The target is a DUF4325 domain-containing protein from Flavobacteriales: MEINLGDFKNSYSSVFTGRPQGKLARQKLNLDKIDNSSEVIYVIIPDGVSSINPSFFLGLFFDSYKKLKDKFNTKYKFKFLSNNPETINVLQENINDALRNAHNSVNVDFNNLFKL

The starting binder is a nanobody, numbered sequentially along its chain: QVQLVESGGGLVQTGDSLRLSCAASGRTDDTLAMGWFRQAPGKERELVAAILADDGRTYYADFAKGRFTISRDNAKNMLYLRMSSLKPEDTAVYYCAARVEEFPYGTLESDDYWGQGTQVTVSS

The two are predicted to dock like this:
Amino acid sequence: MEINLGDFKNSYSSVFTGRPQGKLARQKLNLDKIDNSSEVIYVIIPDGVSSINPSFFLGLFFDSYKKLKDKFNTKYKFKFLSNNPETINVLQENINDALRNAHNSVNVDFNNLFKL
Amino acid sequence: QVQLVESGGGLVQTGDSLRLSCAASGRTDDTLAMGWFRQAPGKERELVAAILADDGRTYYADFAKGRFTISRDNAKNMLYLRMSSLKPEDTAVYYCAARVEEFPYGTLESDDYWGQGTQVTVSS
Repeated sequence: MEINLGDFKNSYSSVFTGRPQGKLARQKLNLDKIDNSSEVIYVIIPDGVSSINPSFFLGLFFDSYKKLKDKFNTKYKFKFLSNNPETINVLQENINDALRNAHNSVNVDFNNLFKL
Repeated sequence: QVQLVESGGGLVQTGDSLRLSCAASGRTDDTLAMGWFRQAPGKERELVAAILADDGRTYYADFAKGRFTISRDNAKNMLYLRMSSLKPEDTAVYYCAARVEEFPYGTLESDDYWGQGTQVTVSS
């Protein structure tokens, strides 16, 4: 099964951004239902995207990461349609940063959550 | 920027219940967590309870377990602390706090916001 993120990009920008926009995309894609399925999902990042802000990624996938944990990367495969290797590297780094944040958030230390 | 305003404090008797409220306003979209802290005179501020915005996981300090309940109304941007079986040692100024995390330039930025506090006094 494939999902294309092109419909959720700001039309005047080459960037996916905003945690609320990621949450809206999650709702429209019905990822809660998809996360319960056994299907592998190919997430298509269209040509012309220059970055995926980690806030957008987390709005879209944090709940999937929390449910799936180690199986997230087995469930979701990212395909970049760009032909520019530098763009692909940036997009991969954006996703890796978001997943690192998600991992740390699952293991929250409440005693250090706020700065005193 | 986030503004936090506490209310519901006051003078009560040992064994009474009290509900604190915290109204959050401003840019609250990227709130990771909210919590209640307290500070008694001459003591350091200490965590009472916290709640995560994403899934509502909660945490309670040992002194609060079984007596206090944290909850949140996302539609109204309200945080609550229901305190029951109050004791004189619960006397403190109670503070609402929010942790906001965002990636405005692609890198993580985090900020903590604090209310002005509400006094709770529990008499013998």

The site combines a helical surface, including the target's Leu58, Phe62 and Ser105, with a loop running from Val108 to Leu116. The binder meets it with its CDR loops and part of its framework. All structures and binding changes here are computed, not measured. Each round alters the working design, the best so far.

Round 1 makes the binder replacements Gly35Phe, Leu52Phe and Arg99Lys. Gly35 grazes the target's Phe114, Leu52 lies against its Val108 and Phe110, and Arg99 touches Phe114 and hydrogen-bonds to the target's Leu113 backbone. Should this variant bind worse than the starting design?

Result: Yes, it is predicted to bind worse, and its placement is uncertain. The added rings may crowd the target's loop, but no single replacement can be blamed.

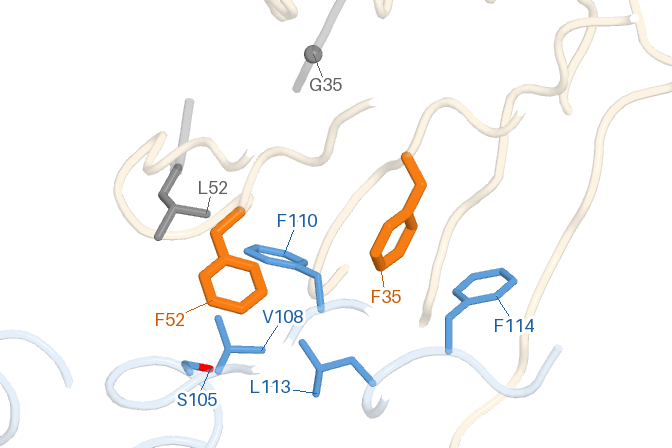
Leu52Phe and Gly35Phe near the target's Val108, Phe110 and Phe114, with old side chains gray, new ones orange and target residues blue. Throughout, dashed lines are the polar contacts of just the one model drawn; the description keeps to bonds found in a majority of the models.

Round 2 tries Asp55Val in CDR2, where the aspartate forms a salt bridge with the target's Lys66. Keep, cut, or indifferent?

Result: Cut; predicted binding worsens, and no reliable pose emerges. Valine cannot pair with lysine, and that pairing probably helps hold this arrangement.

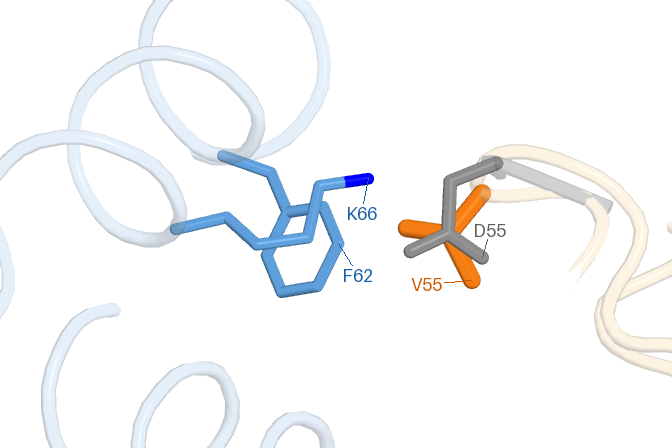
Asp55Val laid onto the earlier pose, beside the target's Phe62 and Lys66.

Round 3 brings Gly106Ser to CDR3, where the glycine only brushes the target's Asn53 and Pro54. Does it help or harm?

Result: It helps, by prediction, and joins the working design. Serine merely grazes the target's Asp97, so the benefit may be indirect. The binder's Leu52, Asp54 and Asp55 gain contacts with the target's Leu113, Ser105 and Phe62 respectively, while binder Arg57 and Phe103 lose some of theirs.

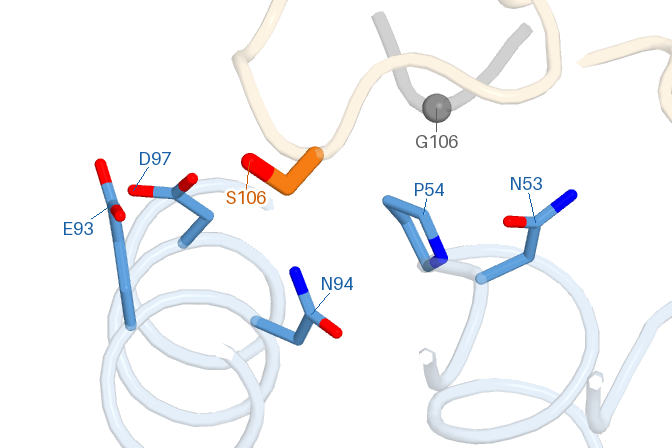
Gly106Ser with the target's Asn53, Pro54 and Asp97.

Round 4 tests Asp55Ile. This binder aspartate now rests against the target's Phe62 as well as pairing with Lys66. A help, a hindrance, or neither?

Result: A large predicted hindrance, with no dependable pose. Isoleucine could suit an aromatic neighbour, but here that apparently fails to repay the lost salt bridge.

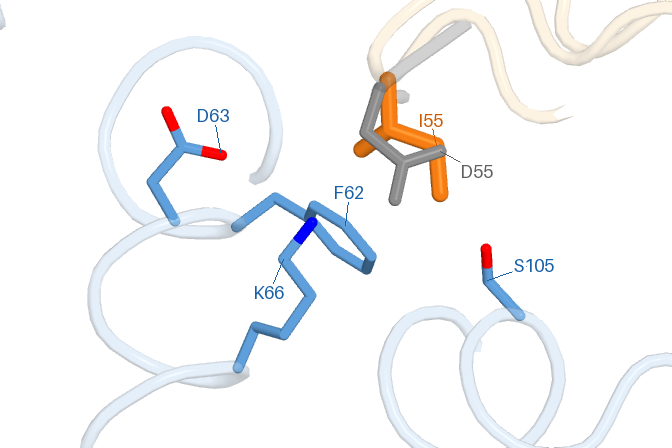
Asp55Ile laid onto the earlier pose, near the target's Phe62 and Lys66.

Round 5 combines Asp54Ile and Asp55Ile. The binder's Asp54 pairs with the target's Arg19 and hydrogen-bonds to its Ser105, Asp55 pairs with its Lys66, and both touch its Phe62. What happens to recognition?

Result: Predicted recognition suffers badly, and the binder cannot be placed with confidence. This version of the binder seems to depend on CDR2's charge pairs.

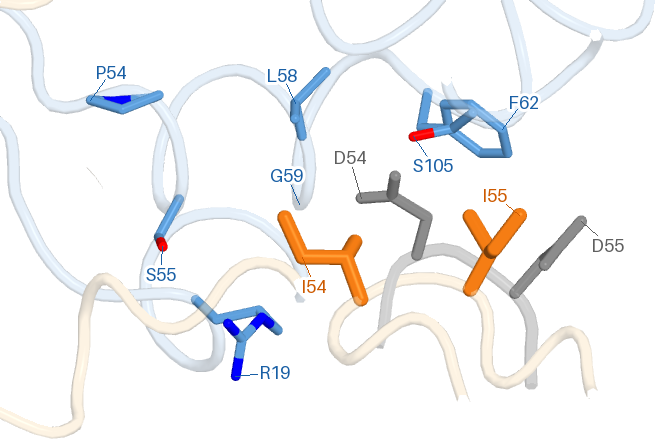
Asp54Ile and Asp55Ile among the target's Arg19, Leu58, Phe62 and Ser105.

Round 6 makes Tyr59Gln, Ser106Gly and Asp112Ile. The binder's Tyr59 leans on the target's Phe110 and Ser106 skims its Asp97, while Asp112 touches its Phe114 and Lys115, bonding to the latter's backbone. Upgrade or downgrade?

Result: A steep predicted downgrade, with the pose in doubt. The variant removes a ring and a hydrogen-bonding side chain and undoes round 3, any of which could contribute.

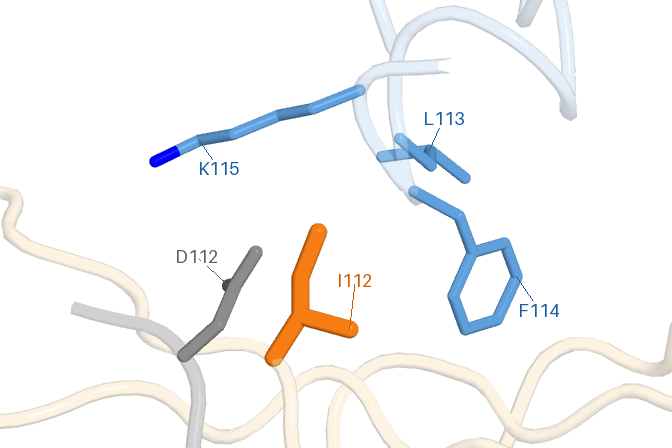
Asp112Ile beside the target's Leu113, Phe114 and Lys115.

Round 7 tries Asp54Gly, at the binder residue that contacts the target's Arg19, Phe62 and Ser105. Should it bind worse than the working design?

Result: Yes, far worse in the model, which finds no trustworthy pose. Glycine likely gives up the polar contacts without offering any packing in return.

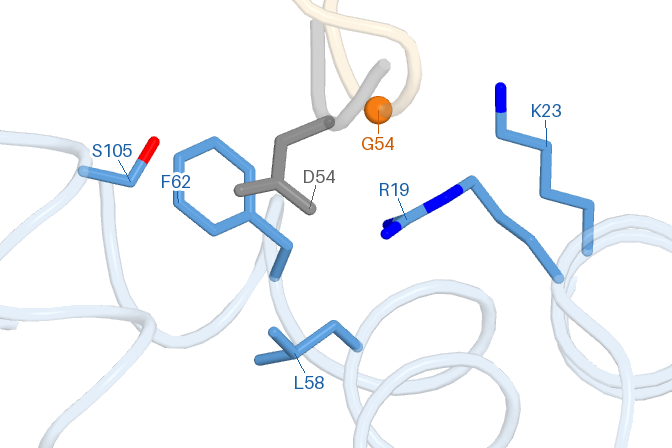
Asp54Gly laid onto the earlier pose, near the target's Arg19, Phe62 and Ser105.

Round 8 puts Asp30Ser in CDR1, where the aspartate lightly touches the target's Thr17, Gly18, Asn53 and Ser55. What is the call: keep, cut, or indifferent?

Result: Cut; computed binding worsens and the pose is uncertain. Such faint contacts do not explain the loss.

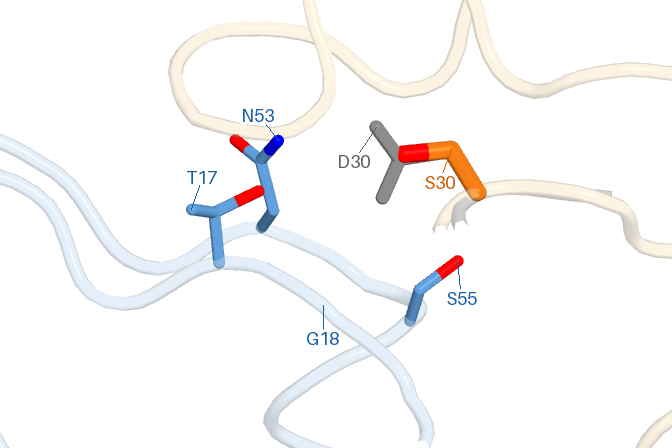
Asp30Ser laid onto the earlier pose, by the target's Thr17, Gly18, Asn53 and Ser55.

Round 9 pairs Leu32Phe with Tyr59His. The binder's Leu32 hardly reaches the target's Arg19 and Ser55, and Tyr59 sits against its Phe110. Plainly, does this help or harm?

Result: It is predicted to help, and both replacements are carried forward. Phe32 settles against the target's Ser105 and Leu113, while His59 preserves the Phe110 contact. The larger side chain at 32 may fill spare room, though neither change is tested alone.

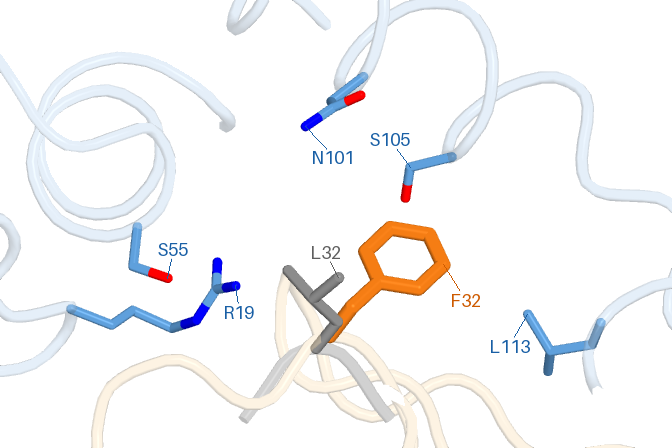
Leu32Phe with the target's Arg19, Ser55, Ser105 and Leu113.

Round 10 makes Arg57Lys in CDR2. The arginine hydrogen-bonds to the target's Ser105, backbone included, and lies near its positively charged Lys66. Is the verdict help, hindrance, or neither?

Result: A major predicted hindrance, leaving no credible pose. Lysine keeps the charge, so arginine's reach and broad hydrogen-bonding tip are probably what matter.

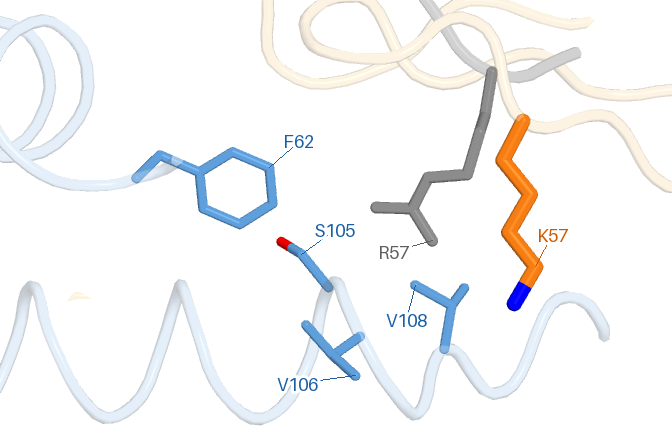
Arg57Lys near the target's Phe62, Ser105 and Val106.

Round 11 tries Ala97Phe at the base of CDR3, where the alanine lies against the target's Phe114. How does this affect recognition?

Result: Modelled recognition suffers severely, and the placement is unreliable. The small alanine probably leaves space for the target's ring, which another ring would crowd.

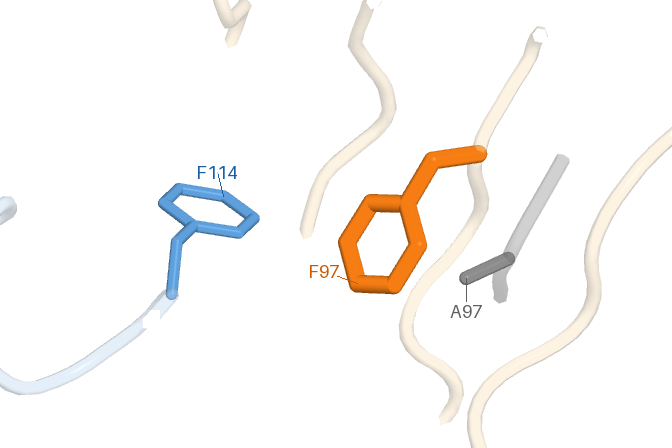
Ala97Phe beside the target's Phe114.

Round 12 makes Ala33Gly in CDR1, where the alanine contacts the target's Leu113. Is this an upgrade or a downgrade?

Result: Neither; it is a predicted sideways move and is not retained. Gly33 only skims the target's Phe114, but the binder's Arg99 now leans on Leu113, perhaps compensating. Other contacts come and go.

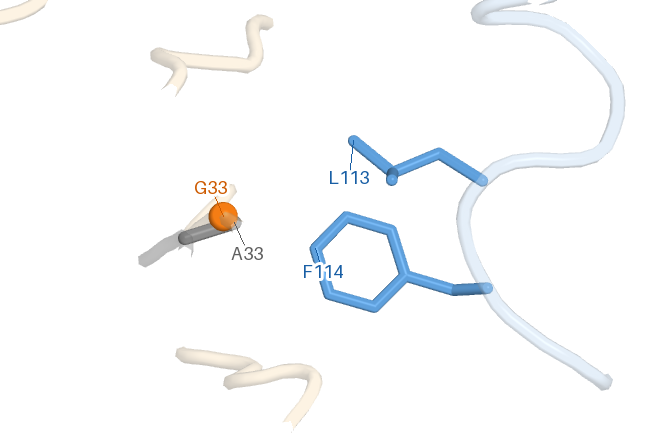
Ala33Gly with the target's Leu113 and Phe114.

Round 13 tests Ala98Gly in CDR3, where the alanine just reaches the target's Phe114. Should binding be worse?

Result: No, it is predicted to be better, and Gly98 is adopted. Its own contact stays faint, but the binder's Glu102 backbone bonds to the target's Asn101 and binder Pro104 meets target Asp97, while binder Glu101 loses a bond to target Ser55. Glycine may let CDR3 settle differently.

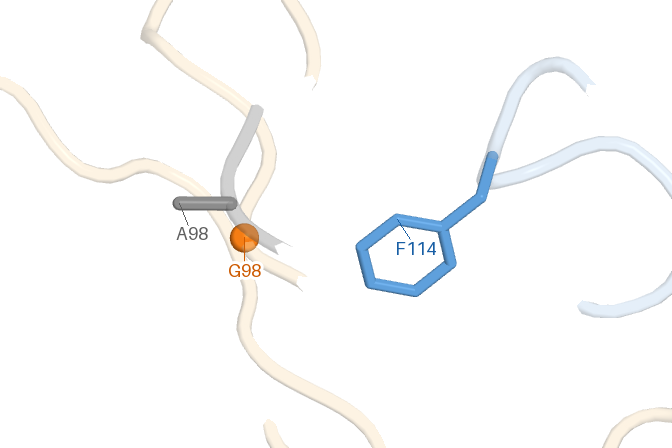
Ala98Gly next to the target's Phe114.

Round 14 combines Asp54Ile, Asp55Ile and Arg99His. The binder's aspartates pair with the target's Arg19 and Lys66 and touch its Phe62, with Asp54 also bonding to its Ser105. The binder's Arg99 bonds to the target's Leu113 backbone, contacts Leu113 and Phe114, and sits close to its like-charged Lys115. Keep, cut, or indifferent?

Result: Keep all three; predicted binding improves, and the pose shifts. Ile54 lies against the target's Pro54 and Leu58, and Ile55 against its Leu58 and Phe62, trading salt bridges for hydrophobic packing. His99 retains arginine's contacts without the charge conflict. The same isoleucines fare badly in round 5, so their value likely depends on His99, the replacements adopted since, or both.

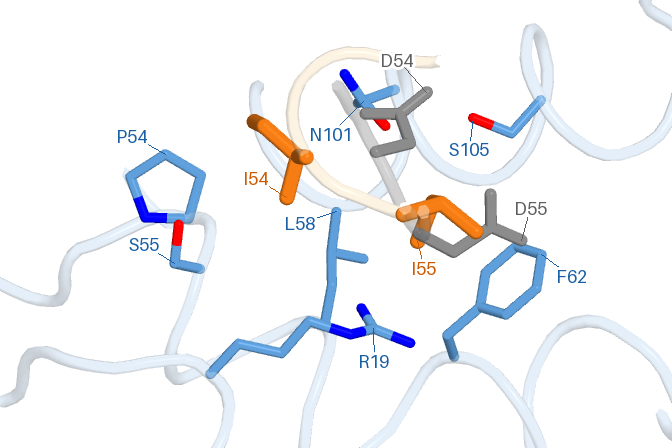
Asp54Ile and Asp55Ile near the target's Pro54, Leu58 and Phe62, with the old binder laid onto the new pose.

Round 15 tries Leu52Ile in CDR2, where the leucine nestles against the target's Ser105, Val108 and Phe110. Does it help or harm?

Result: It harms predicted binding. Isoleucine keeps the target's Val108 and Phe110 but loses Ser105, which the binder's Ile55 picks up. Branching nearer the backbone probably fits this spot less well.

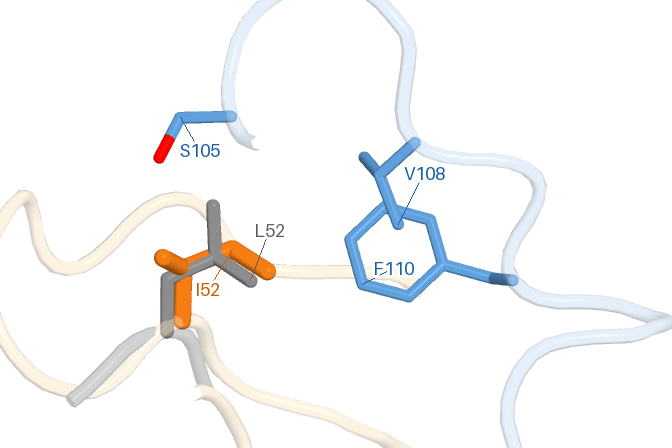
Leu52Ile with the target's Ser105, Val108 and Phe110.

Round 16 makes Pro104Arg in CDR3, where the proline now only brushes the target's Arg100. A help, a hindrance, or neither?

Result: Neither, by prediction, so proline stays. The arginine finds no lasting partner, suggesting that this position matters little in the current pose.

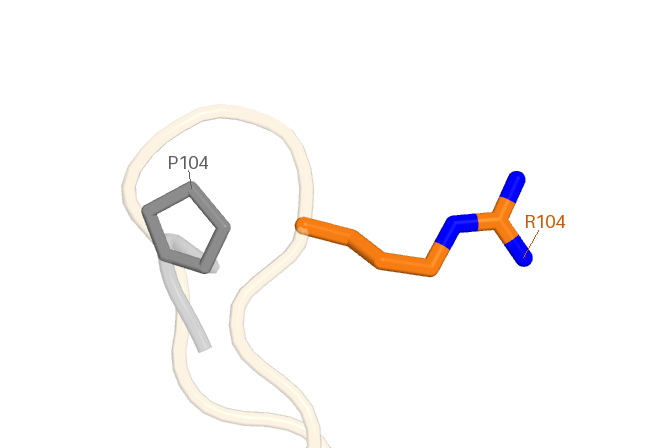
Pro104Arg with the old binder laid onto the new pose and no target residue close enough to draw.

Round 17 makes Phe32Tyr, Leu52Ile and Phe103Ile. The binder's Phe32 touches the target's Asn101, Asn104, Ser105, Val108 and Leu113. Binder Leu52 meets target Ser105, Val108 and Phe110, and binder Phe103 rests on target Arg100. What becomes of recognition?

Result: Predicted recognition suffers greatly. Tyr32 hydrogen-bonds to the target's Ser105 but otherwise keeps only Leu113, Ile52 keeps only Phe110, and Ile103 has no steady partner. Lost packing likely outweighs the new bonds. Leu52Ile is unfavorable alone, but the others' shares are unknown.

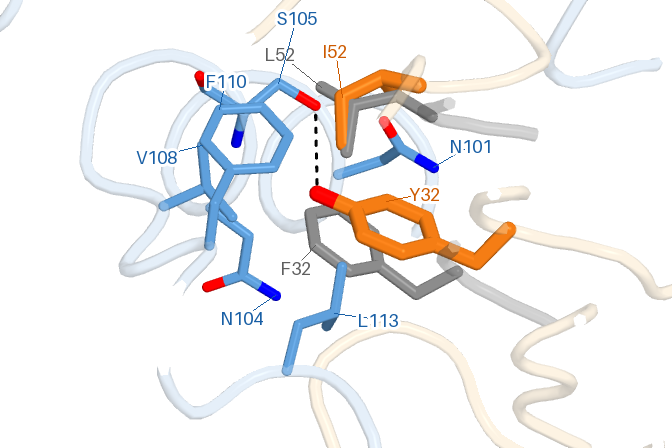
Phe32Tyr and Leu52Ile among the target's Ser105, Val108, Phe110 and Leu113.

Round 18 pairs Phe103Asp with Asp112Arg. The binder's Phe103 lies against the target's Arg100, while Asp112 touches its Phe114 and bonds to its Lys115 backbone. Upgrade or downgrade?

Result: A predicted downgrade. Asp103 forms no stable contact. Arg112 keeps the aspartate's contacts and reaches the target's Leu116, but the framework's Phe37 and Arg45 lose that residue. Disturbed packing at either spot could be responsible.

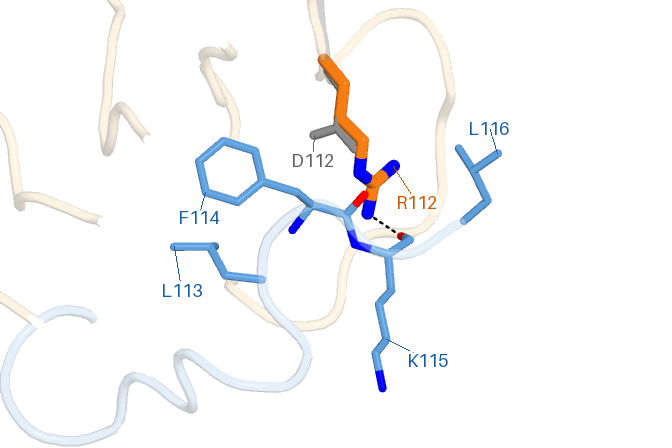
Asp112Arg by the target's Phe114, Lys115 and Leu116.

Round 19 makes Gly98Ala, Phe103Arg and Tyr105Ala in CDR3. Gly98 grazes the target's Phe114, Phe103 leans on its Arg100, and Tyr105 has no consistent partner. Should this bind worse than the working design?

Result: No, it should bind better according to the model, and all three are kept. Ala98 still just brushes the target's Phe114, Arg103 lies against its Asp97, and Ala105 touches its Arg100 and bonds through the backbone to Asp97. The backbones of binder Glu101 and Glu102 also bond to target Arg100. Removing bulky rings may let CDR3 approach this helix, though the credit cannot be divided.

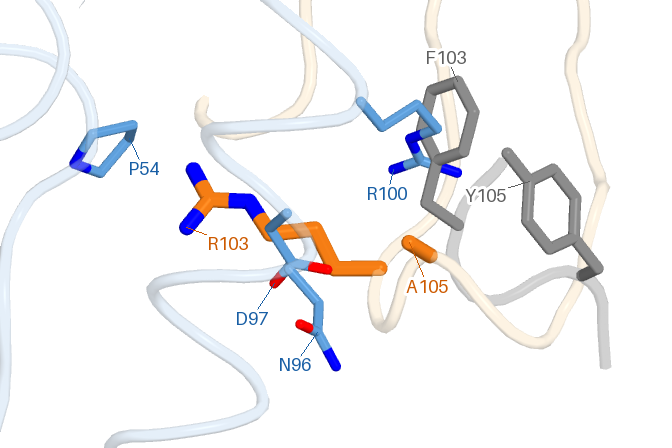
Phe103Arg and Tyr105Ala near the target's Asp97 and Arg100, with the old binder laid onto the new pose.

The round 19 design is the best overall, predicted to bind far better than the start, with a confidently modelled interface. It carries Leu32Phe, Asp54Ile, Asp55Ile, Tyr59His, Arg99His, Phe103Arg, Tyr105Ala and Gly106Ser, with position 98 back at alanine.

Its sequence is: QVQLVESGGGLVQTGDSLRLSCAASGRTDDTFAMGWFRQAPGKERELVAAILAIIGRTHYADFAKGRFTISRDNAKNMLYLRMSSLKPEDTAVYYCAAHVEERPASTLESDDYWGQGTQVTVSS

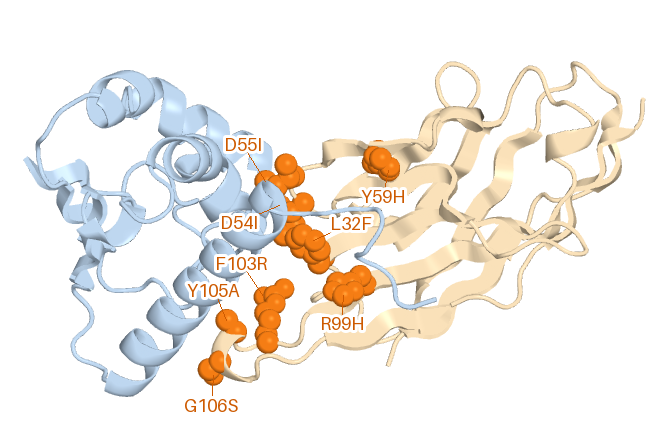
The final complex, with the target pale blue, the binder pale orange and side chains that differ from the start as orange spheres.

What does this target want from a binder? The predictions favor close packing around its hydrophobic loop. Binder Phe32, Leu52 and His59 cover the region of target Ser105, Val108, Phe110 and Leu113. A small Ala97 accommodates target Phe114, and framework Phe37, Arg45 and Trp114 surround target Leu116. Binder Arg57, His99 and Asp112 add hydrogen bonds to the target's backbone.

At binder positions 54 and 55, the predictions favor aspartates in the earlier pose, and isoleucines against the target's Leu58 and Phe62 only with the accompanying changes. They also favor a CDR3 whose backbone reaches the target's Asp97 and Arg100, seen here with Arg103 and a small Ala105. They argue against bulk at binder position 97, isoleucine at 52, lysine at 57, serine at 30, and dropping CDR2's salt bridges without packing to replace them.